# Substitutions in a minibinder against a Pasteurella CDI immunity protein

The target is a CDI immunity protein domain-containing protein from Pasteurella: MKYLYELKNNFENKKAFDLYYALKEILKEKRMSFNEIIFEFSQGLSVISGAYTILLDEDWDTPSDYGTVEIYIGETSTILDIETYVLLVESVCENYLNYHPEDKERIDKYIDKINERYAEFFDK

Starting binder: SKEKEEEIKKLEEDIARLEKWEKHYADKYLDLEVKIADAENEIENGNASDETIAKLRKLLARKDKVGDIYDNVQLIIFMLEEKLAKL

Folding the sequences together gives this model.
Amino acid sequence: MKYLYELKNNFENKKAFDLYYALKEILKEKRMSFNEIIFEFSQGLSVISGAYTILLDEDWDTPSDYGTVEIYIGETSTILDIETYVLLVESVCENYLNYHPEDKERIDKYIDKINERYAEFFDK
Amino acid sequence: SKEKEEEIKKLEEDIARLEKWEKHYADKYLDLEVKIADAENEIENGNASDETIAKLRKLLARKDKVGDIYDNVQLIIFMLEEKLAKL
Repeated sequence: MKYLYELKNNFENKKAFDLYYALKEILKEKRMSFNEIIFEFSQGLSVISGAYTILLDEDWDTPSDYGTVEIYIGETSTILDIETYVLLVESVCENYLNYHPEDKERIDKYIDKINERYAEFFDK
Repeated sequence: SKEKEEEIKKLEEDIARLEKWEKHYADKYLDLEVKIADAENEIENGNASDETIAKLRKLLARKDKVGDIYDNVQLIIFMLEEKLAKL
């Protein structure tokens, strides 16, 4: 999981440590693979694993009205803006592909879906 | 105290957001049940293509996932309400 550990400071600098920690523990415990997590993210599906919950905007009619990602570790919540979430997910996917180039076609497709889903938050 | 009042406000805000999530996933679950019933009807009426059977399997798996998320959201709400009651 070097692709994730190398980005710890990036998550911390974006005030997204709870997202980093949730991803780390889910992957460390082998509850989900990296590909499975990014697939769920590409569908806007919330991820749950033990004490870790990442709430996404699945099937919201207007994603711009929901504007955030919520991370719960037990009773502790962190609210993250969509732009920061997408940029961090893209960064970890890019670093993942440095270590796992065999997954490039699949991961690139998931990133494309993520960018399409949240395009409104980056529109100028 | 002021710290206690701020903690109460945060818990109430978290519960309110989670109740919106709870409704969202409840509605999603019901929508999936309708789609599953439609696919089951096609099979029962003799329209059981490989594509219809594969679609039904995906819908059932998605419903199980959505149900798990819904249950987990309810659990978090329960835990936050228990914490709120102790304040």

All structures and binding outcomes here come from computation, and none is measured.

## Y25M and R62W

The predicted effect of Y25M with R62W is unfavorable for binding. In the reference (the best design so far, initially the starting binder), Y25 hydrogen-bonds to target S46, while R62 rests on target L45 and salt-bridges to E58. The substitutions remove the hydroxyl and the charge, and either loss could explain why the candidate has no reliable pose.

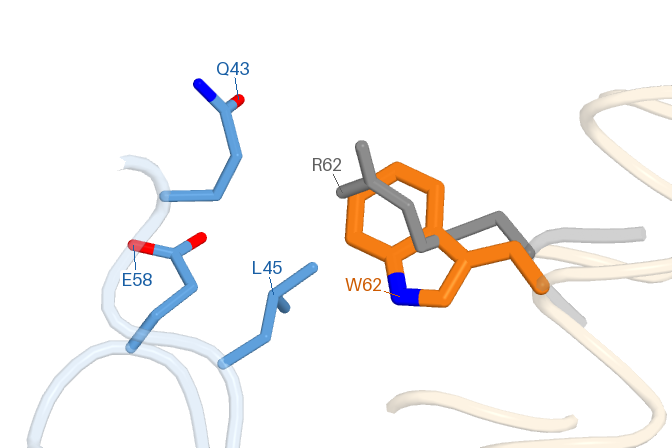
R62W near target Q43, L45 and E58, with the old side chain gray, the new one orange and target residues blue. These views use one predicted model apiece and draw its polar contacts as dashes; the text follows the consensus of the predictions, so the two can differ.

## R17K

When it comes to R17K, modelled binding gets worse. R17 lies against target E70 and I79 and forms a salt bridge with E70. Lysine keeps the charge, yet the pose becomes uncertain, suggesting that arginine's reach and flat guanidinium group matter.

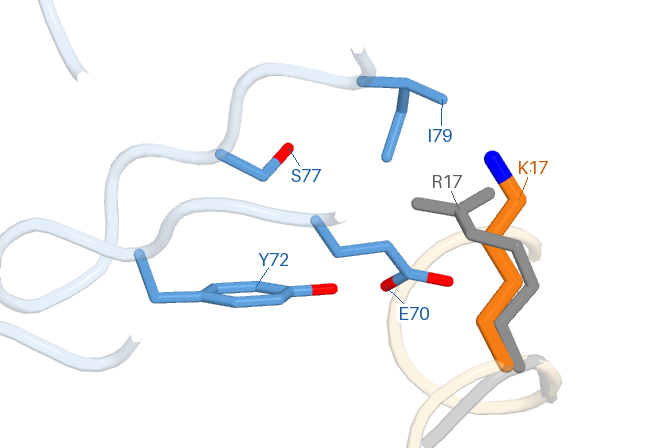
R17K overlaid on the reference pose, near target E70, Y72, S77 and I79.

## R17N and K65D

Once R17N and K65D are in, expected affinity is lower. Asparagine cannot reproduce R17's salt bridge to target E70, and aspartate puts a negative charge where K65 pairs with target E40. Both are plausible reasons why no convincing complex emerges.

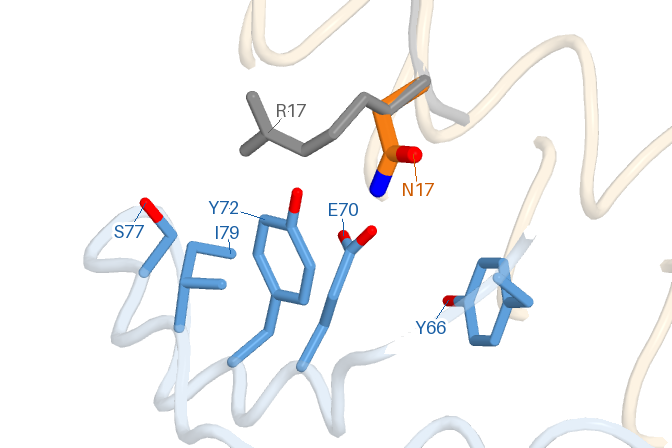
R17N overlaid on the reference pose, near target Y66, E70, Y72, S77 and I79.

## D14N, H24F and K65Y

For D14N, H24F and K65Y, the predicted call is reduced binding. In the reference, D14 hydrogen-bonds to target S77, H24 to the target backbone at E58, and K65 pairs with E40. Phenylalanine cannot make that hydrogen bond and tyrosine lacks the charge, but without a dependable pose the cause stays open.

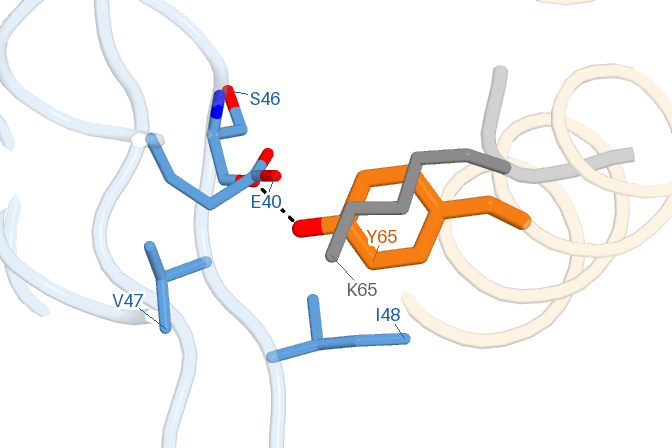
K65Y near target E40, S46, V47 and I48.

## L18V, W21F and V66H

The computed effect of L18V, W21F and V66H is unfavorable, and the pose is unresolved. L18 touches target Y72, while V66 has no stable partner. W21 spreads across target L55, L56, D57, W60 and Y66 and hydrogen-bonds to E70. Phenylalanine is smaller and lacks the indole NH, making W21F a natural, though unproven, suspect.

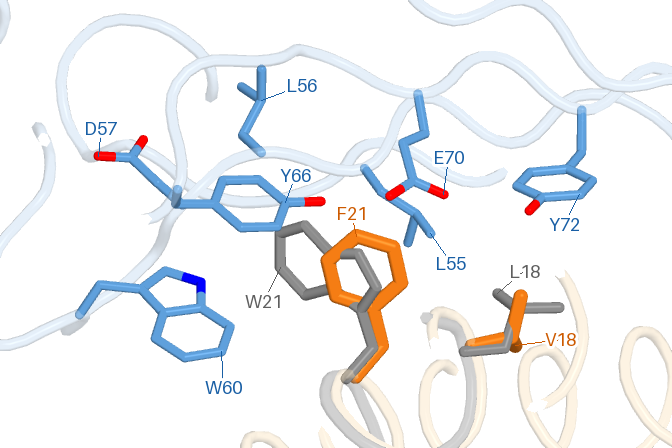
W21F and L18V overlaid on the reference pose, near target L55, W60, Y66, E70 and Y72.

## R17L and K28R

With R17L and K28R, predicted binding gets worse. The candidate cannot be placed reliably. Arginine could in principle keep K28's salt bridges to target E58 and D59, whereas leucine cannot pair with target E70. That points toward position 17, as R17K does.

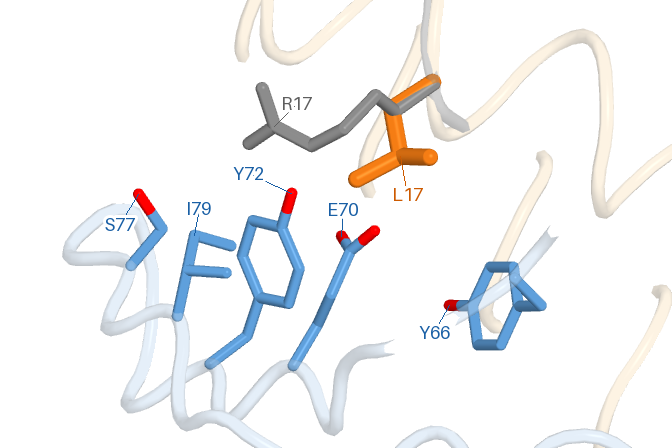
R17L overlaid on the reference pose, near target Y66, E70, Y72, S77 and I79.

## I76F

Once I76F is in the sequence, modelled affinity is lower. I76, on the second helix, nestles against target T53 and Y72. Phenylalanine is also hydrophobic but yields no trustworthy pose, so its ring may be too bulky here.

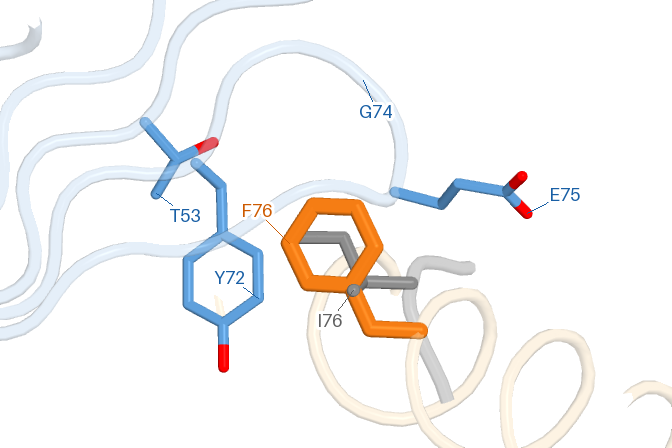
I76F near target T53, Y72, G74 and E75.

## E19K and L80F

The predicted call on E19K with L80F is enhanced binding. L80 touches only target E75, while F80 also reaches Y72. Binder K83 adds packing against E75, and W21 loses touch with target W60. The new aromatic contact is a plausible cause, though E19K, with no lasting contact before or after, could help by making the binder less negative toward an acidic surface. This candidate becomes the reference.

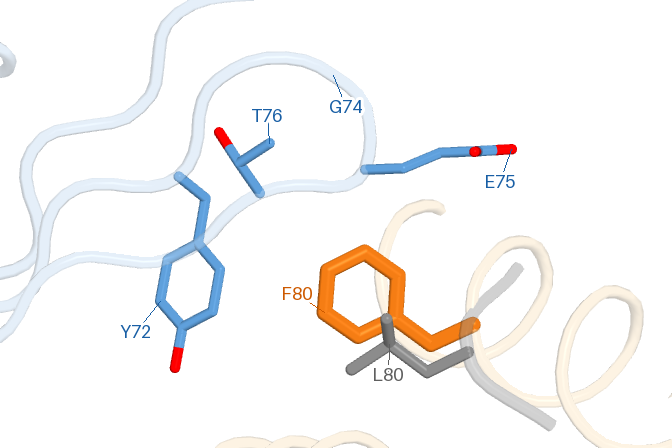
L80F near target Y72, G74, E75 and T76.

## Y25Q, I69Y and K83Y

The modelled effect of Y25Q, I69Y and K83Y is strongly unfavorable. Y25 hydrogen-bonds to target S46 and the L56 backbone, I69 sits on target S46 and I48, and K83 pairs with target E75. Losing a ring, crowding position 69 or removing a charge could each explain the lack of a credible pose.

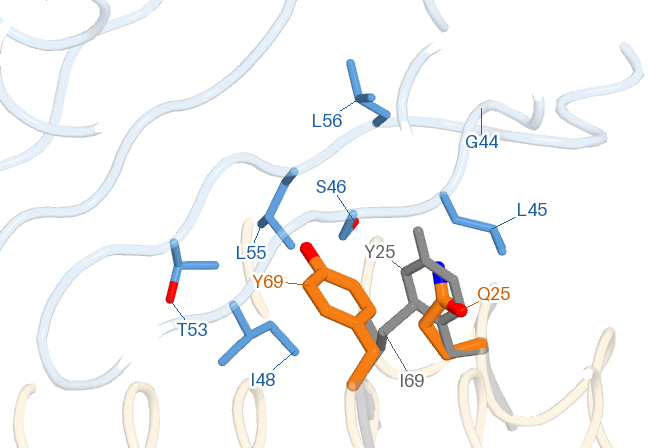
I69Y and Y25Q overlaid on the reference pose, near target S46, I48, T53, L55 and L56.

## D14M, K20F and K28Y

When it comes to D14M, K20F and K28Y, computed binding gets much worse. The new side chains cannot replicate D14's hydrogen bond to target S77 or K28's salt bridges to target E58 and D59, while K20 has no regular contact to lose. The pose is too uncertain to separate their effects.

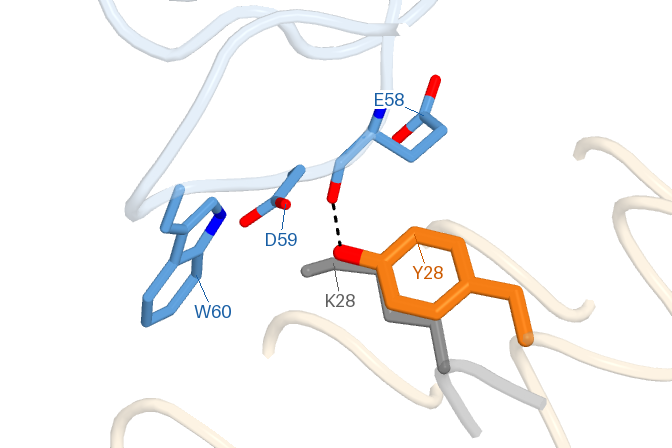
K28Y near target E58, D59 and W60.

## K9A, Y25F and M79T

With K9A, Y25F and M79T in place, expected affinity is about unchanged, so the reference stays. Position 9 makes no steady contact, and position 79 only grazes target E75 either way. F25 gives up tyrosine's hydrogen bonds and merely brushes target S46, L55 and E58, suggesting that the hydroxyl is dispensable.

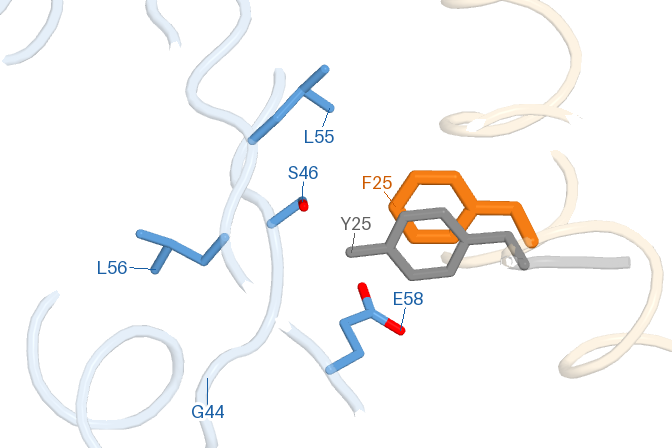
Y25F near target G44, S46, L55, L56 and E58.

## V73A

For V73A, the prediction is reduced binding, with no settled pose. V73 rests against target L55, and alanine probably leaves a gap in that hydrophobic contact.

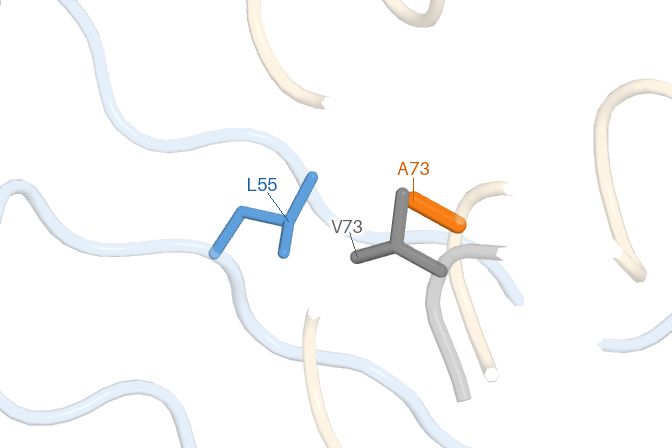
V73A beside target L55.

## H24A and R62D

The predicted effect of H24A with R62D is unfavorable. H24's hydrogen bond to target D57 gives way to a faint touch on Y66. R62 hydrogen-bonds to target Q43 and pairs with E58, whereas D62 holds nothing and adds negative charge near an acidic loop. Binder W21, Y25 and K28 also lose contacts with target L56 to E58, so the grip on that loop seems to loosen.

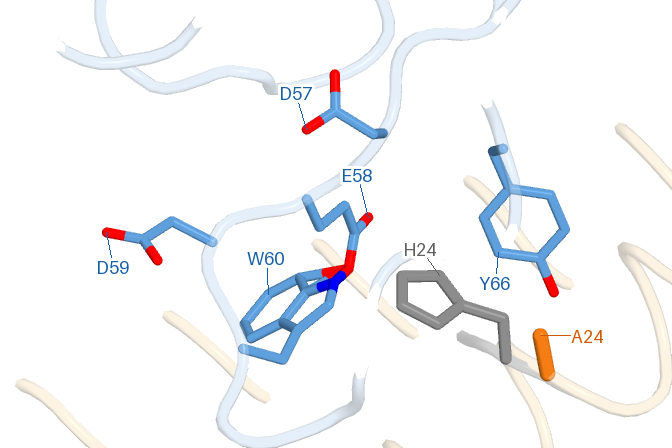
H24A near target D57, E58, D59, W60 and Y66.

## K86R

With K86R, modelled binding gets better. K86, near the end of the second helix, has no stable partner, but R86 forms a salt bridge with target E75 as binder K83 gives up its own. Arginine's reach and broad charged group may suit this glutamate better. This is the new reference.

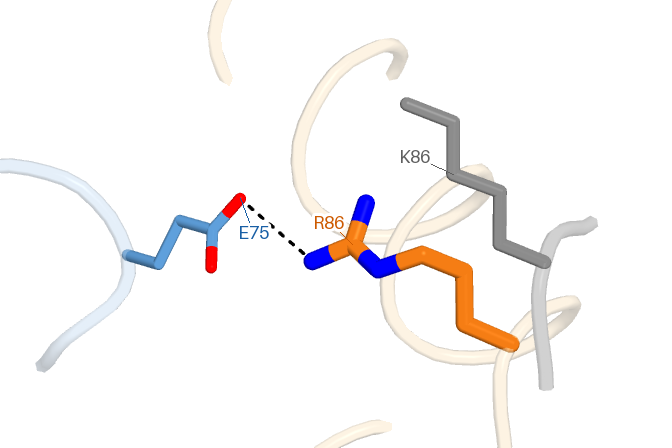
K86R beside target E75.

## R62V and K65L

Once R62V and K65L are in, predicted affinity is far lower. R62 pairs with target E58, while K65 pairs with E40 and hydrogen-bonds to the S46 backbone. Hydrocarbon side chains can do none of this, which may be why no firm pose appears.

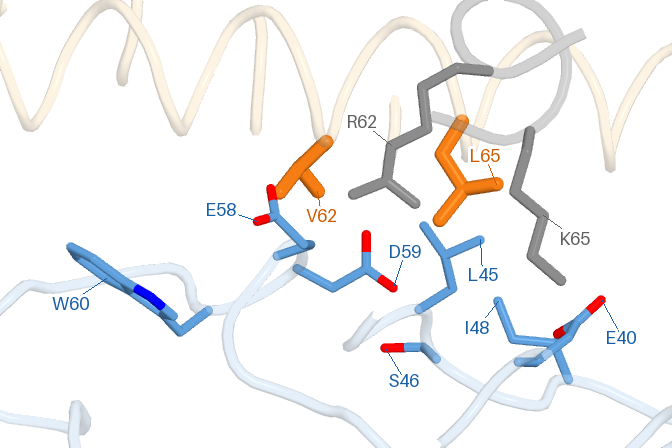
K65L and R62V near target E40, L45, S46, I48, E58 and W60.

## Y25F, K28L and I69T

The computed call on Y25F, K28L and I69T is greatly enhanced binding. F25 trades tyrosine's hydrogen bonds for packing on target L55, D57 and E58. L28 lies against target E58 and D59, without lysine's salt bridge. T69 leaves target S46, keeps I48 and hydrogen-bonds to E58, which isoleucine's side chain cannot do.

Binder K20 and H24 gain hydrogen bonds involving backbone at target Y66 and D57, and R17 adds packing on E70. The R62–E58 and K65–E40 salt bridges go. The acidic loop seems to settle into a different fit. Y25F comes out neutral in its earlier combination, so the other substitutions probably contribute, but none is isolated. All three enter the reference.

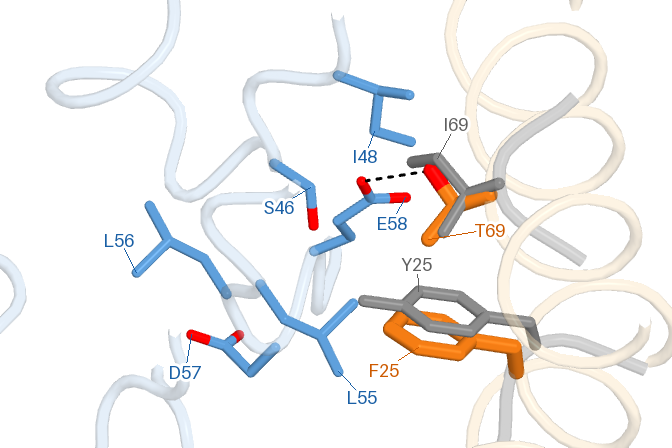
I69T and Y25F near target S46, I48, L55, L56, D57 and E58.

## K58M and L59V

The modelled effect of K58M with L59V is roughly neutral, and neither is kept. Both binder positions touch target W60 before and after, so that ring appears to accept varied aliphatic surfaces. Binder R62 also ends up near the like-charged target R117, with no evident net cost.

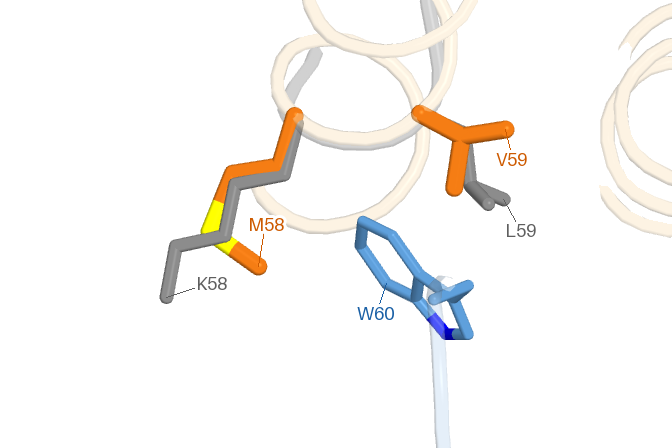
K58M and L59V beside target W60.

## H24K and M79T

When it comes to H24K and M79T, predicted binding gets much worse, and the pose is in doubt. H24 hydrogen-bonds to the target's D57 backbone and leans on Y66, while M79 only skims target G74. Since M79T is tolerated in an earlier combination, swapping the ring for a flexible lysine is the likelier cause.

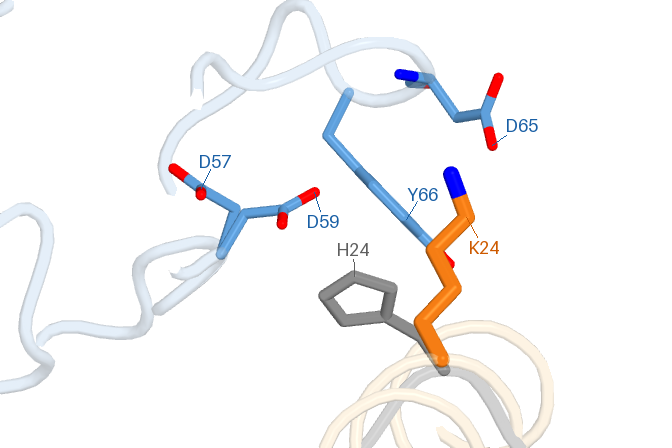
H24K overlaid on the reference pose, near target D57, D59, D65 and Y66.

## K10M, K20E and R62Q

With K10M, K20E and R62Q in, expected affinity is far lower, with no reliable pose. K10 hydrogen-bonds to target S77, and K20 has a backbone hydrogen bond with target Y66. R62 bonds to the target backbone at Q43, E58 and D59 and lies against L45 and W60. Glutamine may be too short for that network, and every substitution here makes the binder more negative toward an acidic face.

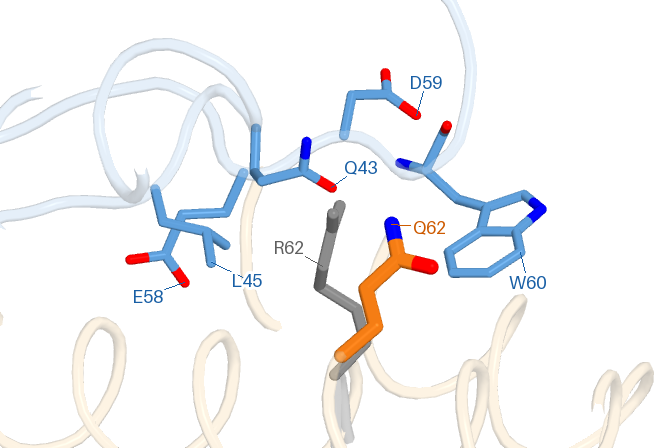
R62Q overlaid on the reference pose, near target Q43, L45, E58, D59 and W60.

## What the target wants

The best design carries E19K, Y25F, K28L, I69T, L80F and K86R, and is predicted to bind far better than the start, with a confidently modelled interface.

Final binder: SKEKEEEIKKLEEDIARLKKWEKHFADLYLDLEVKIADAENEIENGNASDETIAKLRKLLARKDKVGDTYDNVQLIIFMFEEKLARL

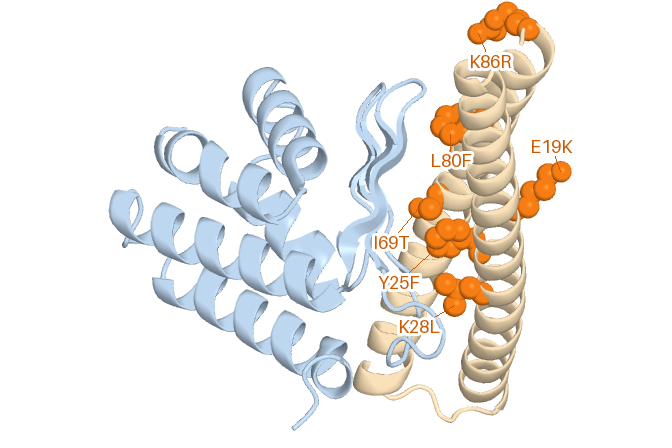
The final complex, with the target pale blue, the binder pale orange and side chains that differ from the start as orange spheres.

The predictions favor a fitted hydrophobic center: binder W21, V73 and I76 against target L55, Y66, T53 and Y72, with F80 extending the cover of Y72. They also favor arginine at 17 for target E70 and at 86 for E75.

Around the target's D57 to W60 loop, the favored set is aromatic F25, aliphatic L28, small polar T69, and hydrogen-bonding H24 and R62. Binder K65, which ends up paired with target E58, and K10 and D14 at target S77 also look worth keeping. The evidence for all of these comes from combined substitutions.

The predictions argue against replacing R17, even with lysine, shrinking V73 or enlarging I76. More tentatively, they disfavor removing the positive charge at 62 or 65, or the histidine at 24.